Interviewer: The target is an Impact N-terminal domain-containing protein from the Terrabacteria group: MKLLNTYTLEVKKSKFICYYYEVNTVEEVKNIIESLKKEHKKARHIPYAYKIDQIIKKSDDKEPSGTSGMPILNIIEKNNLNHVLIAVVRYFGGIKLGAGGLIRAYGNAAKEGIKVN

The starting binder is a nanobody, numbered sequentially along its chain: EVQLVESGGGLVQAGGFLRLSCELRGSTLRGVFVAWFRQAPGKEREFVAGMSEKPVYEEFVKGRFTISRDNAKSTVYLQMSSLKPEDTAIYFCARLGGAGGLYESEDGFYWGRGTQVTVSS

Co-folded model of the target and the binder:
């Protein structure tokens, strides 16, 4: 597994930290997610998506259904990525974004996060 | 190609009901998130409701609208009740995710052409 990029997006004081990984196995994905939970103990949400050949998974991680995992997965599929994990750590900034705001923020964080120079 | 076809808009009195339909042509509902957005004159498009397996609603809906789906018809519905003049807008269907096809917009959504909803007092 290899960290390819990170990107931080701020929207209404909320921070969205995108971690873009190359991964080869589901076990690697599980290890990365556990490591992010340990690093970001106070974050309540780490939505993610990954694709490893035929294995496709997404998680909203307690965000409202469809507002985070699906926007992230869409970036993977739109860009024909494979053997990747995109995880986005969210810190709430005190201002609610609403469901539409979450969809845009997670999508934008992932979209920018995959831009590897 | 994937097409989203909205229908069911029209003119209705305040307190009334409408049911909007969004048919996905060239696509199934499997593995996608389908959403309704609306745009009033001079305003940005705003999220109304969306669904993959479970519905999600924007705050202003407050239980007045219900999103549902019919997988056999590849159709998503928005049942709107207790309509207010403030609900007057063009309602757009949008799809996020799914296999195949071209993505036409920078935000990753496939957009329909919209259907007008007008609520008079």
């Amino acid at each position: 597994m290899k960290l390819l990029n990170t990107y931080t997006l701020e929207v209404k004081k909320s921070k969205f930290i995108c971690y873009y990984y190359e991964v080869n196995t589901v076990e690697e994905v599980k290890n990365i997610i556990e490591s992010l939970k340990k690093e970001h103990k106070k974050a309540r949400h780490i939505p993610y998506a990954y694709k490893i050949d035929q294995i496709i998974k997404k998680s909203d991680d307690k965000e409202p259904s469809g507002t985070s995992g699906m926007p992230i997965l869409n970036i993977i599929e739109k860009n024909n990525l494979n053997h990747v994990l995109i995880a986005v750590v969210r810190y709430f900034g005190g201002i609610k974004l609403g469901a539409g705001g979450l969809i845009r923020a997670y999508g934008n964080a992932a979209k920018e996060g995959i831009k590897v120079n | 190609e994937v097409q989203l076809v909205e229908s069911g808009g029209g003119l209705v009195q305040a307190g009334g009901f409408l049911r909007l339909s969004c048919e996905l042509r060239g696509s199934t509902l499997r593995g996608v998130f389908v959403a309704w957005f609306r745009q009033a004159p001079g305003k940005e498009r705003e999220f109304v409701a969306g669904m993959s397996e479970k519905p999600v609603y924007e705050e202003f809906v407050k239980g007045r609208f219900t999103i549902s789906r019919d997988n056999a018809k590849s159709t998503v519905y928005l049942q709107m009740s207790s309509l207010k003049p403030e609900d007057t807008a063009i309602y757009f269907c949008a799809r996020l995710g799914g296999a195949g096809g071209l993505y036409e917009s920078e935000d990753g959504f496939y957009w329909g052409r919209g259907t007008q909803v007008t609520v008079s007092s």

Where do they meet?

Designer: On the target's helical stretches M70 to N79 and A99 to K111, and adjoining loops. The binder's F33 lies against target G66, M70 and I103, and its framework F47 against A99, G100 and I103. In CDR2, V56 meets target T67, while E58 touches target G98 and hydrogen-bonds to the A99 backbone. In CDR3, L96 covers target M70, P71 and N74, Y103 meets K78, F109 meets I103, and the backbones of G97 and G108 hydrogen-bond to N74. All structures and binding effects here are computed, not measured, and may be mistaken.

Interviewer: What happens with V32I in CDR1 and F109D in CDR3?

Designer: That mutant ranks far lower, and the model cannot place it reliably. V32 only grazes target M70, whereas F109 rests on I103. Trading an aromatic ring for a charge beside that hydrocarbon side chain is the likelier problem.

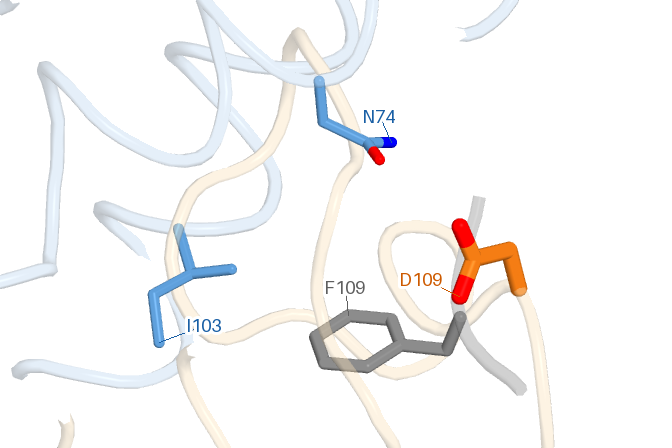
F109D overlaid on the earlier pose near target N74 and I103, with the old side chain gray, the new orange and target residues blue. These views use one predicted model apiece and draw its polar contacts as dashes; some don't hold up in repeat predictions, and the text doesn't count them.

Interviewer: And E58N with F109L?

Designer: They are predicted to impair binding, leaving the pose uncertain. The shorter asparagine may miss E58's hydrogen bond to the target's A99 backbone, and leucine may cover target I103 less fully.

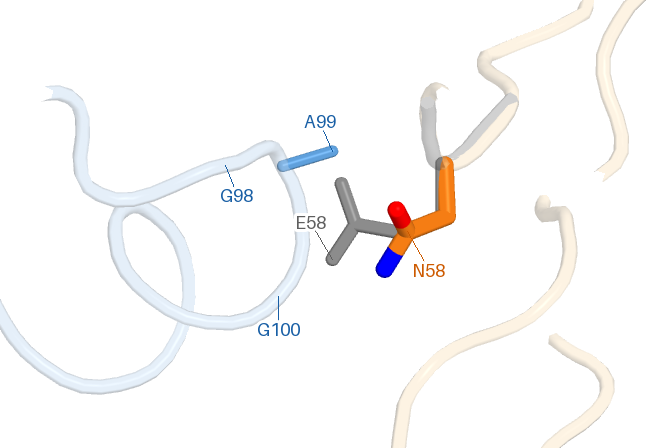
E58N overlaid on the earlier pose, with target G98, A99 and G100.

Interviewer: How about G97N and G108L, both in CDR3?

Designer: This pair is predicted to improve binding and becomes the incumbent. N97 keeps the backbone hydrogen bond to target N74. Position 108 gives up its own, but leucine now nestles against target R104 and G107, while binder F33 loses M70. Glycine leaves room on a helix surface, so filling it plausibly helps, though N97 may share the credit.

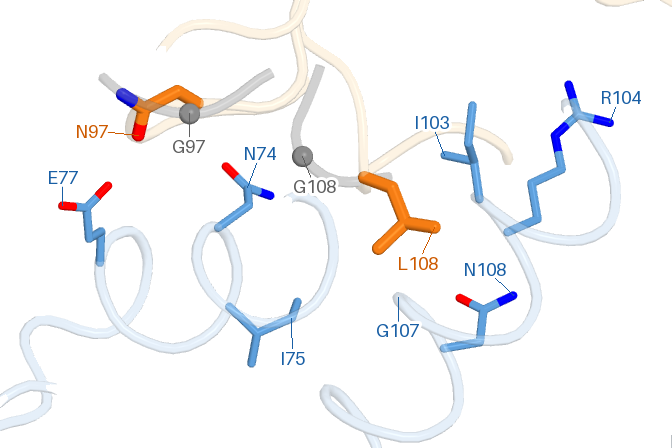
G108L and G97N, with target N74, I103, R104 and G107.

Interviewer: Suppose that leucine changes again, L108N, alongside K54Y in CDR2?

Designer: The mutant is much less likely to bind, by the model, and has no dependable pose. Polar asparagine probably replaces leucine poorly against target R104 and G107. K54 merely brushes target S65, but a bulky ring there could also interfere.

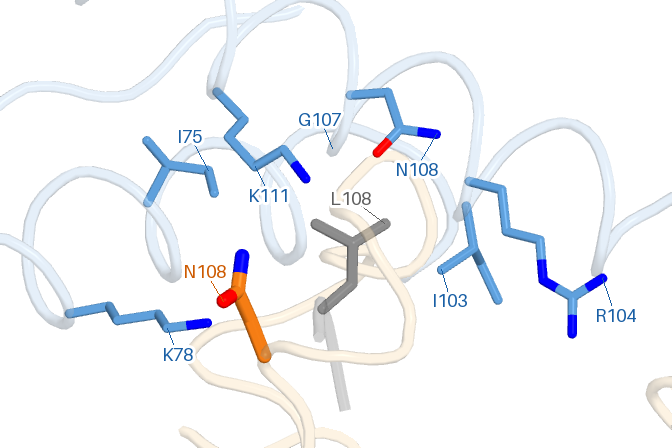
L108N overlaid on the earlier pose, with target R104, G107 and N108.

Interviewer: What do L96H and L108F do?

Designer: They are predicted to be strongly deleterious, and no clear pose emerges. L96 sits on target M70, P71 and N74, and L108 on R104 and G107. Flat, rigid rings may not fit where these leucines do.

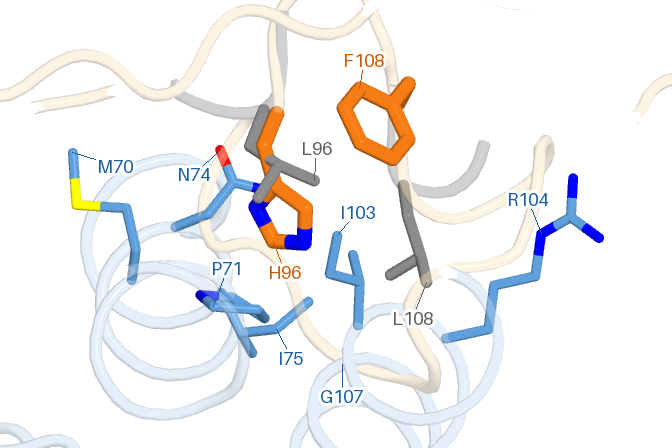
L96H and L108F overlaid on the earlier pose, with target M70, P71, R104 and G107.

Interviewer: Staying in CDR3, G98L and F109V?

Designer: Binding is predicted to diminish sharply, with the placement in doubt. Binder G98 hydrogen-bonds to target N74 through its backbone, perhaps in a conformation that leucine resists. Valine also offers target I103 much less surface than F109 does.

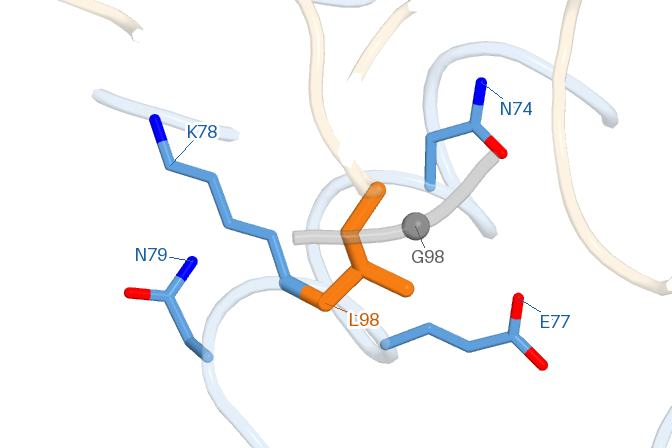
G98L, with target N74, E77, K78 and N79.

Interviewer: What about G31N in CDR1 and G100Y in CDR3?

Designer: This mutant ranks higher, so both swaps carry forward. Position 31 skims target M70 before and after, and position 100 has no persistent contact either way. Binder V56 picks up target T67, a contact also seen at the start. The swapped residues' contacts don't explain the gain, though replacing glycines might steady the loops.

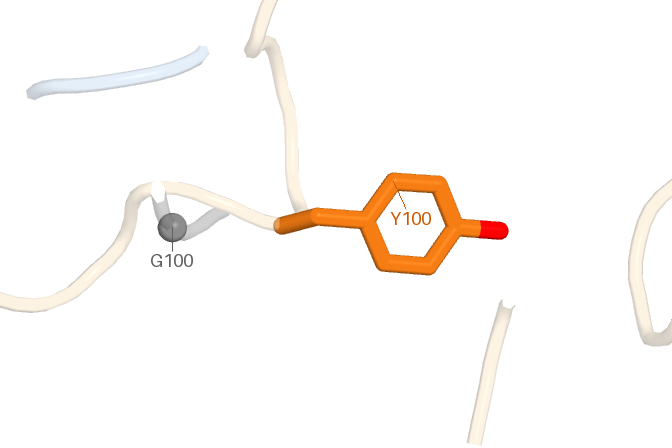
G100Y, with the old binder overlaid on the new pose and no target residue near enough to draw.

Interviewer: And F33L together with L96A?

Designer: The model finds it far less likely to bind and cannot settle on a pose. Both side chains shrink, F33 over target G66 and I103, and L96 over M70, P71 and N74. That probably hollows out the nonpolar center of the interface.

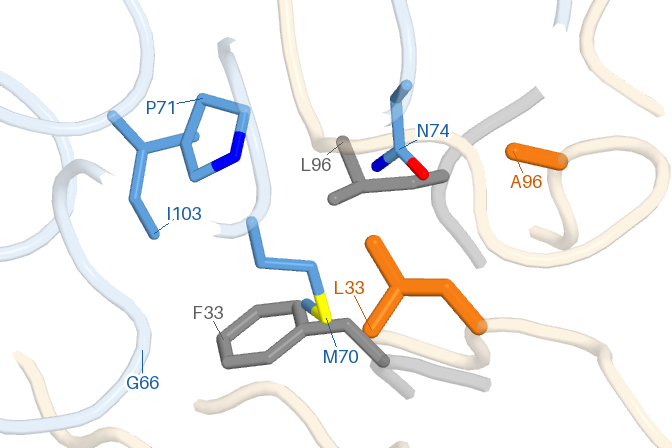
F33L and L96A, with target G66, M70, P71, N74 and I103.

Interviewer: How do S105Y and L108I fare in CDR3?

Designer: They rank far below the incumbent, without a trustworthy pose. Isoleucine is as hydrophobic as leucine but branches nearer the backbone, which may spoil the fit on target R104 and G107. Alternatively, tyrosine may crowd target K78, which S105 lightly touches.

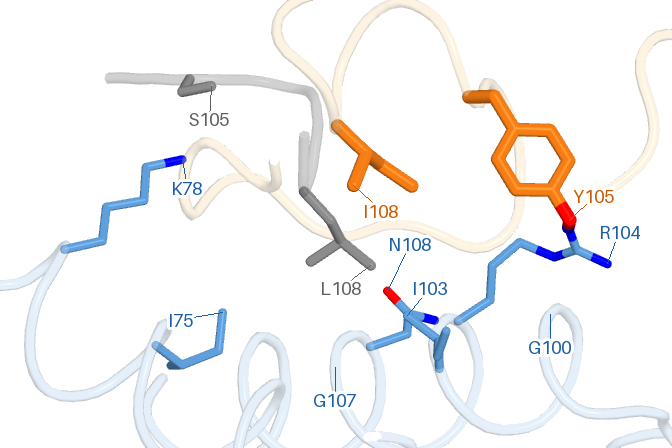
L108I and S105Y, with target K78, R104 and G107.

Interviewer: In the same loop, A99L and Y103D?

Designer: These are predicted to boost binding, giving a new incumbent. Neither old residue holds a lasting contact by now. Both replacements graze target K78, and binder Y100 comes to rest against it. Aspartate may suit the lysine's positive charge, although no salt bridge appears, and the ring can cover its hydrocarbon stem.

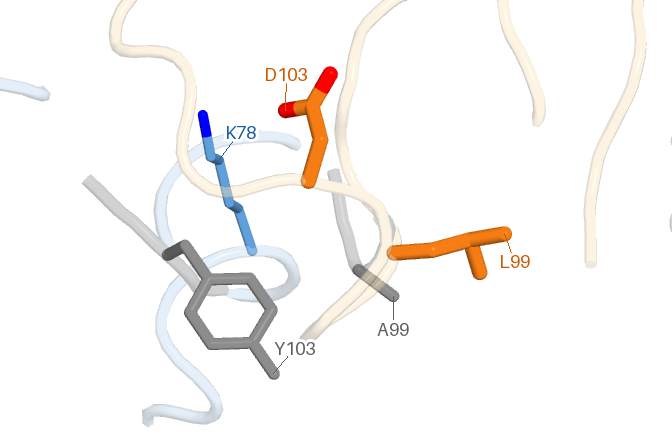
Y103D and A99L beside target K78, with the old binder overlaid on the new pose.

Interviewer: What comes of K54R with E106L?

Designer: The pair is predicted to impair binding severely, and the pose becomes unreliable. K54R keeps its charge and only slight contact with target S65 is at stake. E106 hydrogen-bonds through its backbone to target K111. Leucine could do that too, so lost charge attraction or an altered loop is my guess.

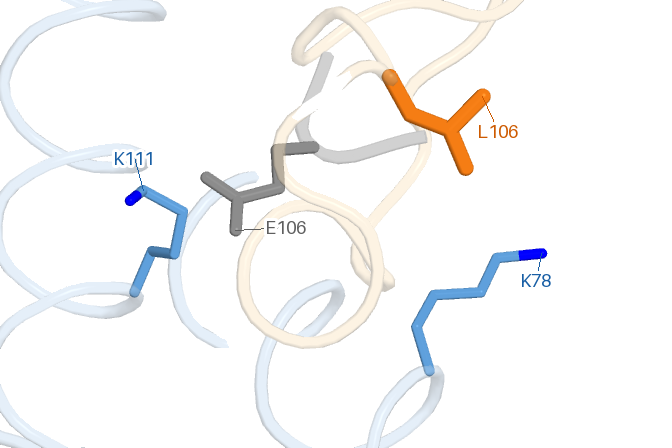
E106L, with target K78 and K111.

Interviewer: And L96D with S105R?

Designer: The prediction is heavily deleterious, with no convincing placement. Aspartate would bury a charge against target M70 and P71. S105 now makes a backbone hydrogen bond to target K78, where arginine could bring like charges together.

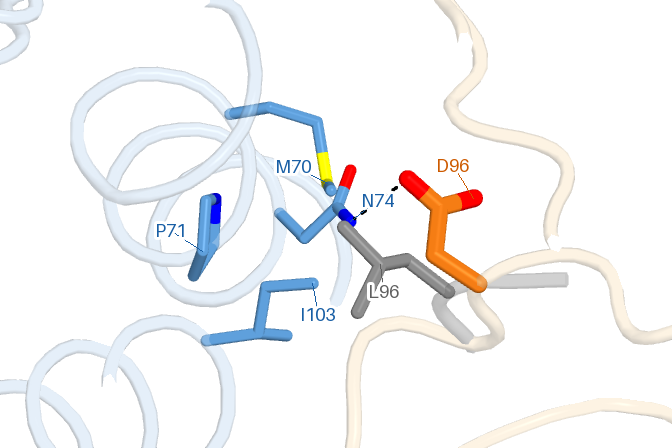
L96D, with target M70, P71, N74 and I103.

Interviewer: What about V32P and L96I?

Designer: That mutant ranks much lower, its pose unresolved. V32 has little contact with target M70, but proline could distort CDR1. Isoleucine may also be the wrong shape for L96's place on target M70, P71 and N74.

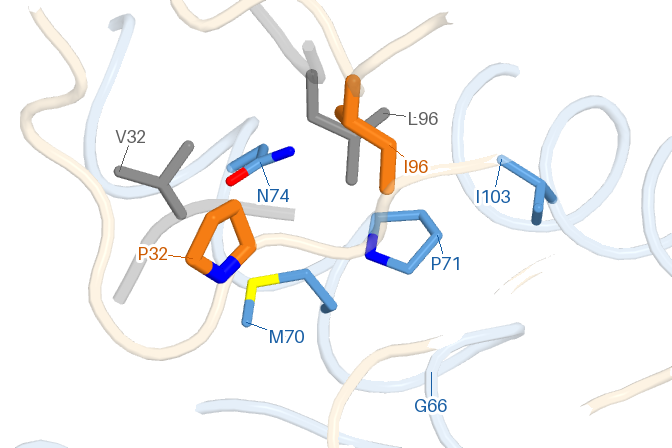
L96I and V32P, with target M70, P71 and N74.

Interviewer: How about N31F and F33M, both in CDR1?

Designer: Together they are predicted to be neutral, so the incumbent stays. M33 keeps phenylalanine's contacts with target G66 and I103, suggesting a long, flexible nonpolar chain can serve. Position 31 goes from brushing target M70 to lying on L73, and binder E53 gains a salt bridge to target K58. More contacts bring no clear advantage here.

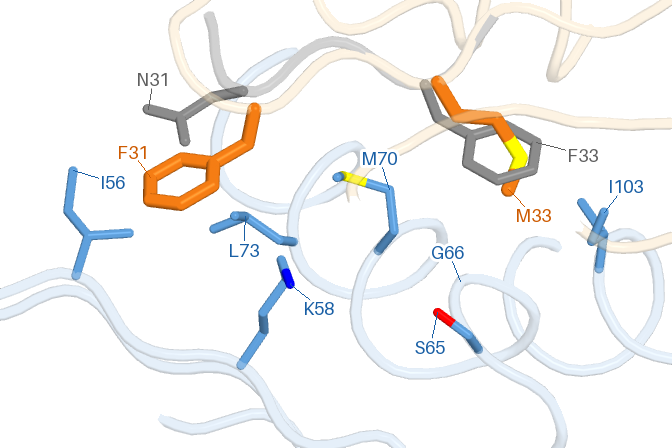
F33M and N31F, with target K58, G66, L73 and I103.

Interviewer: And V56A in CDR2 with D103S in CDR3?

Designer: They are predicted to diminish binding greatly, and the model loses confidence in the pose. Alanine may not reach target T67 as V56 does, and serine removes the negative charge near target K78. Either could matter.

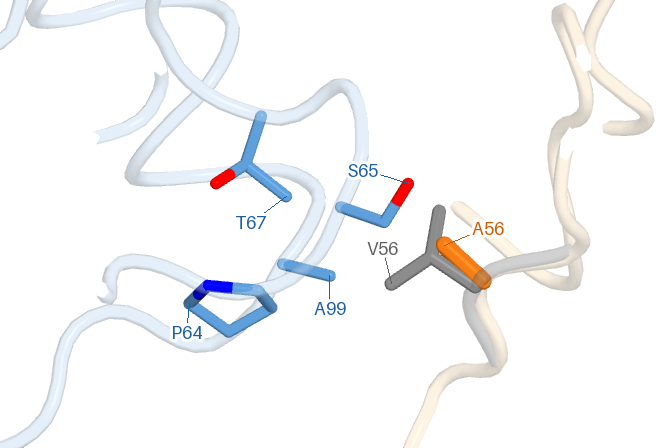
V56A overlaid on the earlier pose, with target P64, S65 and T67.

Interviewer: What of F33Y with L108D?

Designer: By the model, this mutant is much less likely to bind, with no firm pose. Tyrosine adds a hydroxyl where F33 meets target G66 and I103. Aspartate might seem a partner for target R104, but it sacrifices leucine's nonpolar cover of that residue and G107.

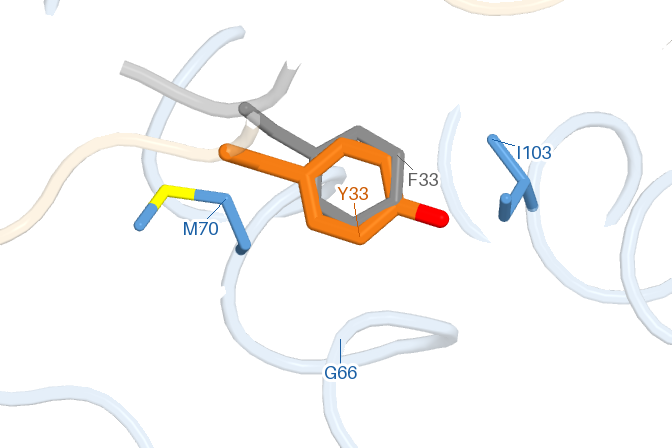
F33Y, with target G66, M70 and I103.

Interviewer: Which design comes out best overall?

Designer: The one carrying G31N, G97N, A99L, G100Y, Y103D and G108L. It ranks far higher than the start and has a confidently predicted interface: EVQLVESGGGLVQAGGFLRLSCELRGSTLRNVFVAWFRQAPGKEREFVAGMSEKPVYEEFVKGRFTISRDNAKSTVYLQMSSLKPEDTAIYFCARLNGLYGLDESEDLFYWGRGTQVTVSS

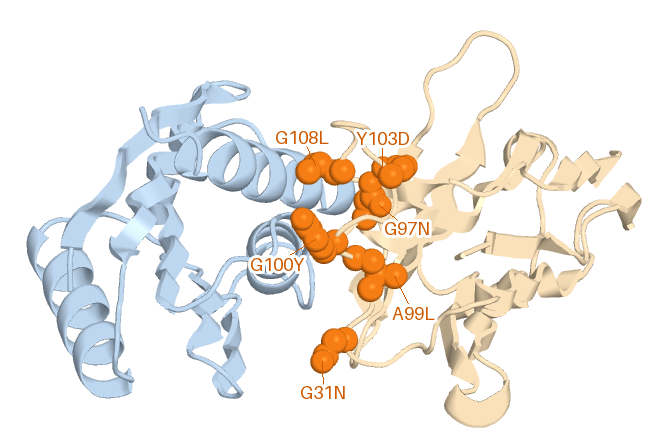
The final complex, target pale blue and binder pale orange, with side chains that differ from the start as orange spheres.

Interviewer: So what does this target want from a binder?

Designer: The predictions favor a close-fitting nonpolar center: binder F33, F47 and F109 around target I103, L96 on M70 and P71, and L108 on R104 and G107. Methionine appears tolerable at 33. On one flank, V56 meets target T67 and E58 bonds to the target's A99 backbone. On the other, the backbones of binder N97, G98, S105 and E106 hydrogen-bond among target N74, K78 and K111, while Y100 lies across K78, N79 and N80, with D103 near the lysine.

They disfavor shrinking the central side chains, making them polar or charged, or replacing the leucines at 96 and 108 with rings or isoleucine. Every mutant pairs two swaps, so each preference remains an inference.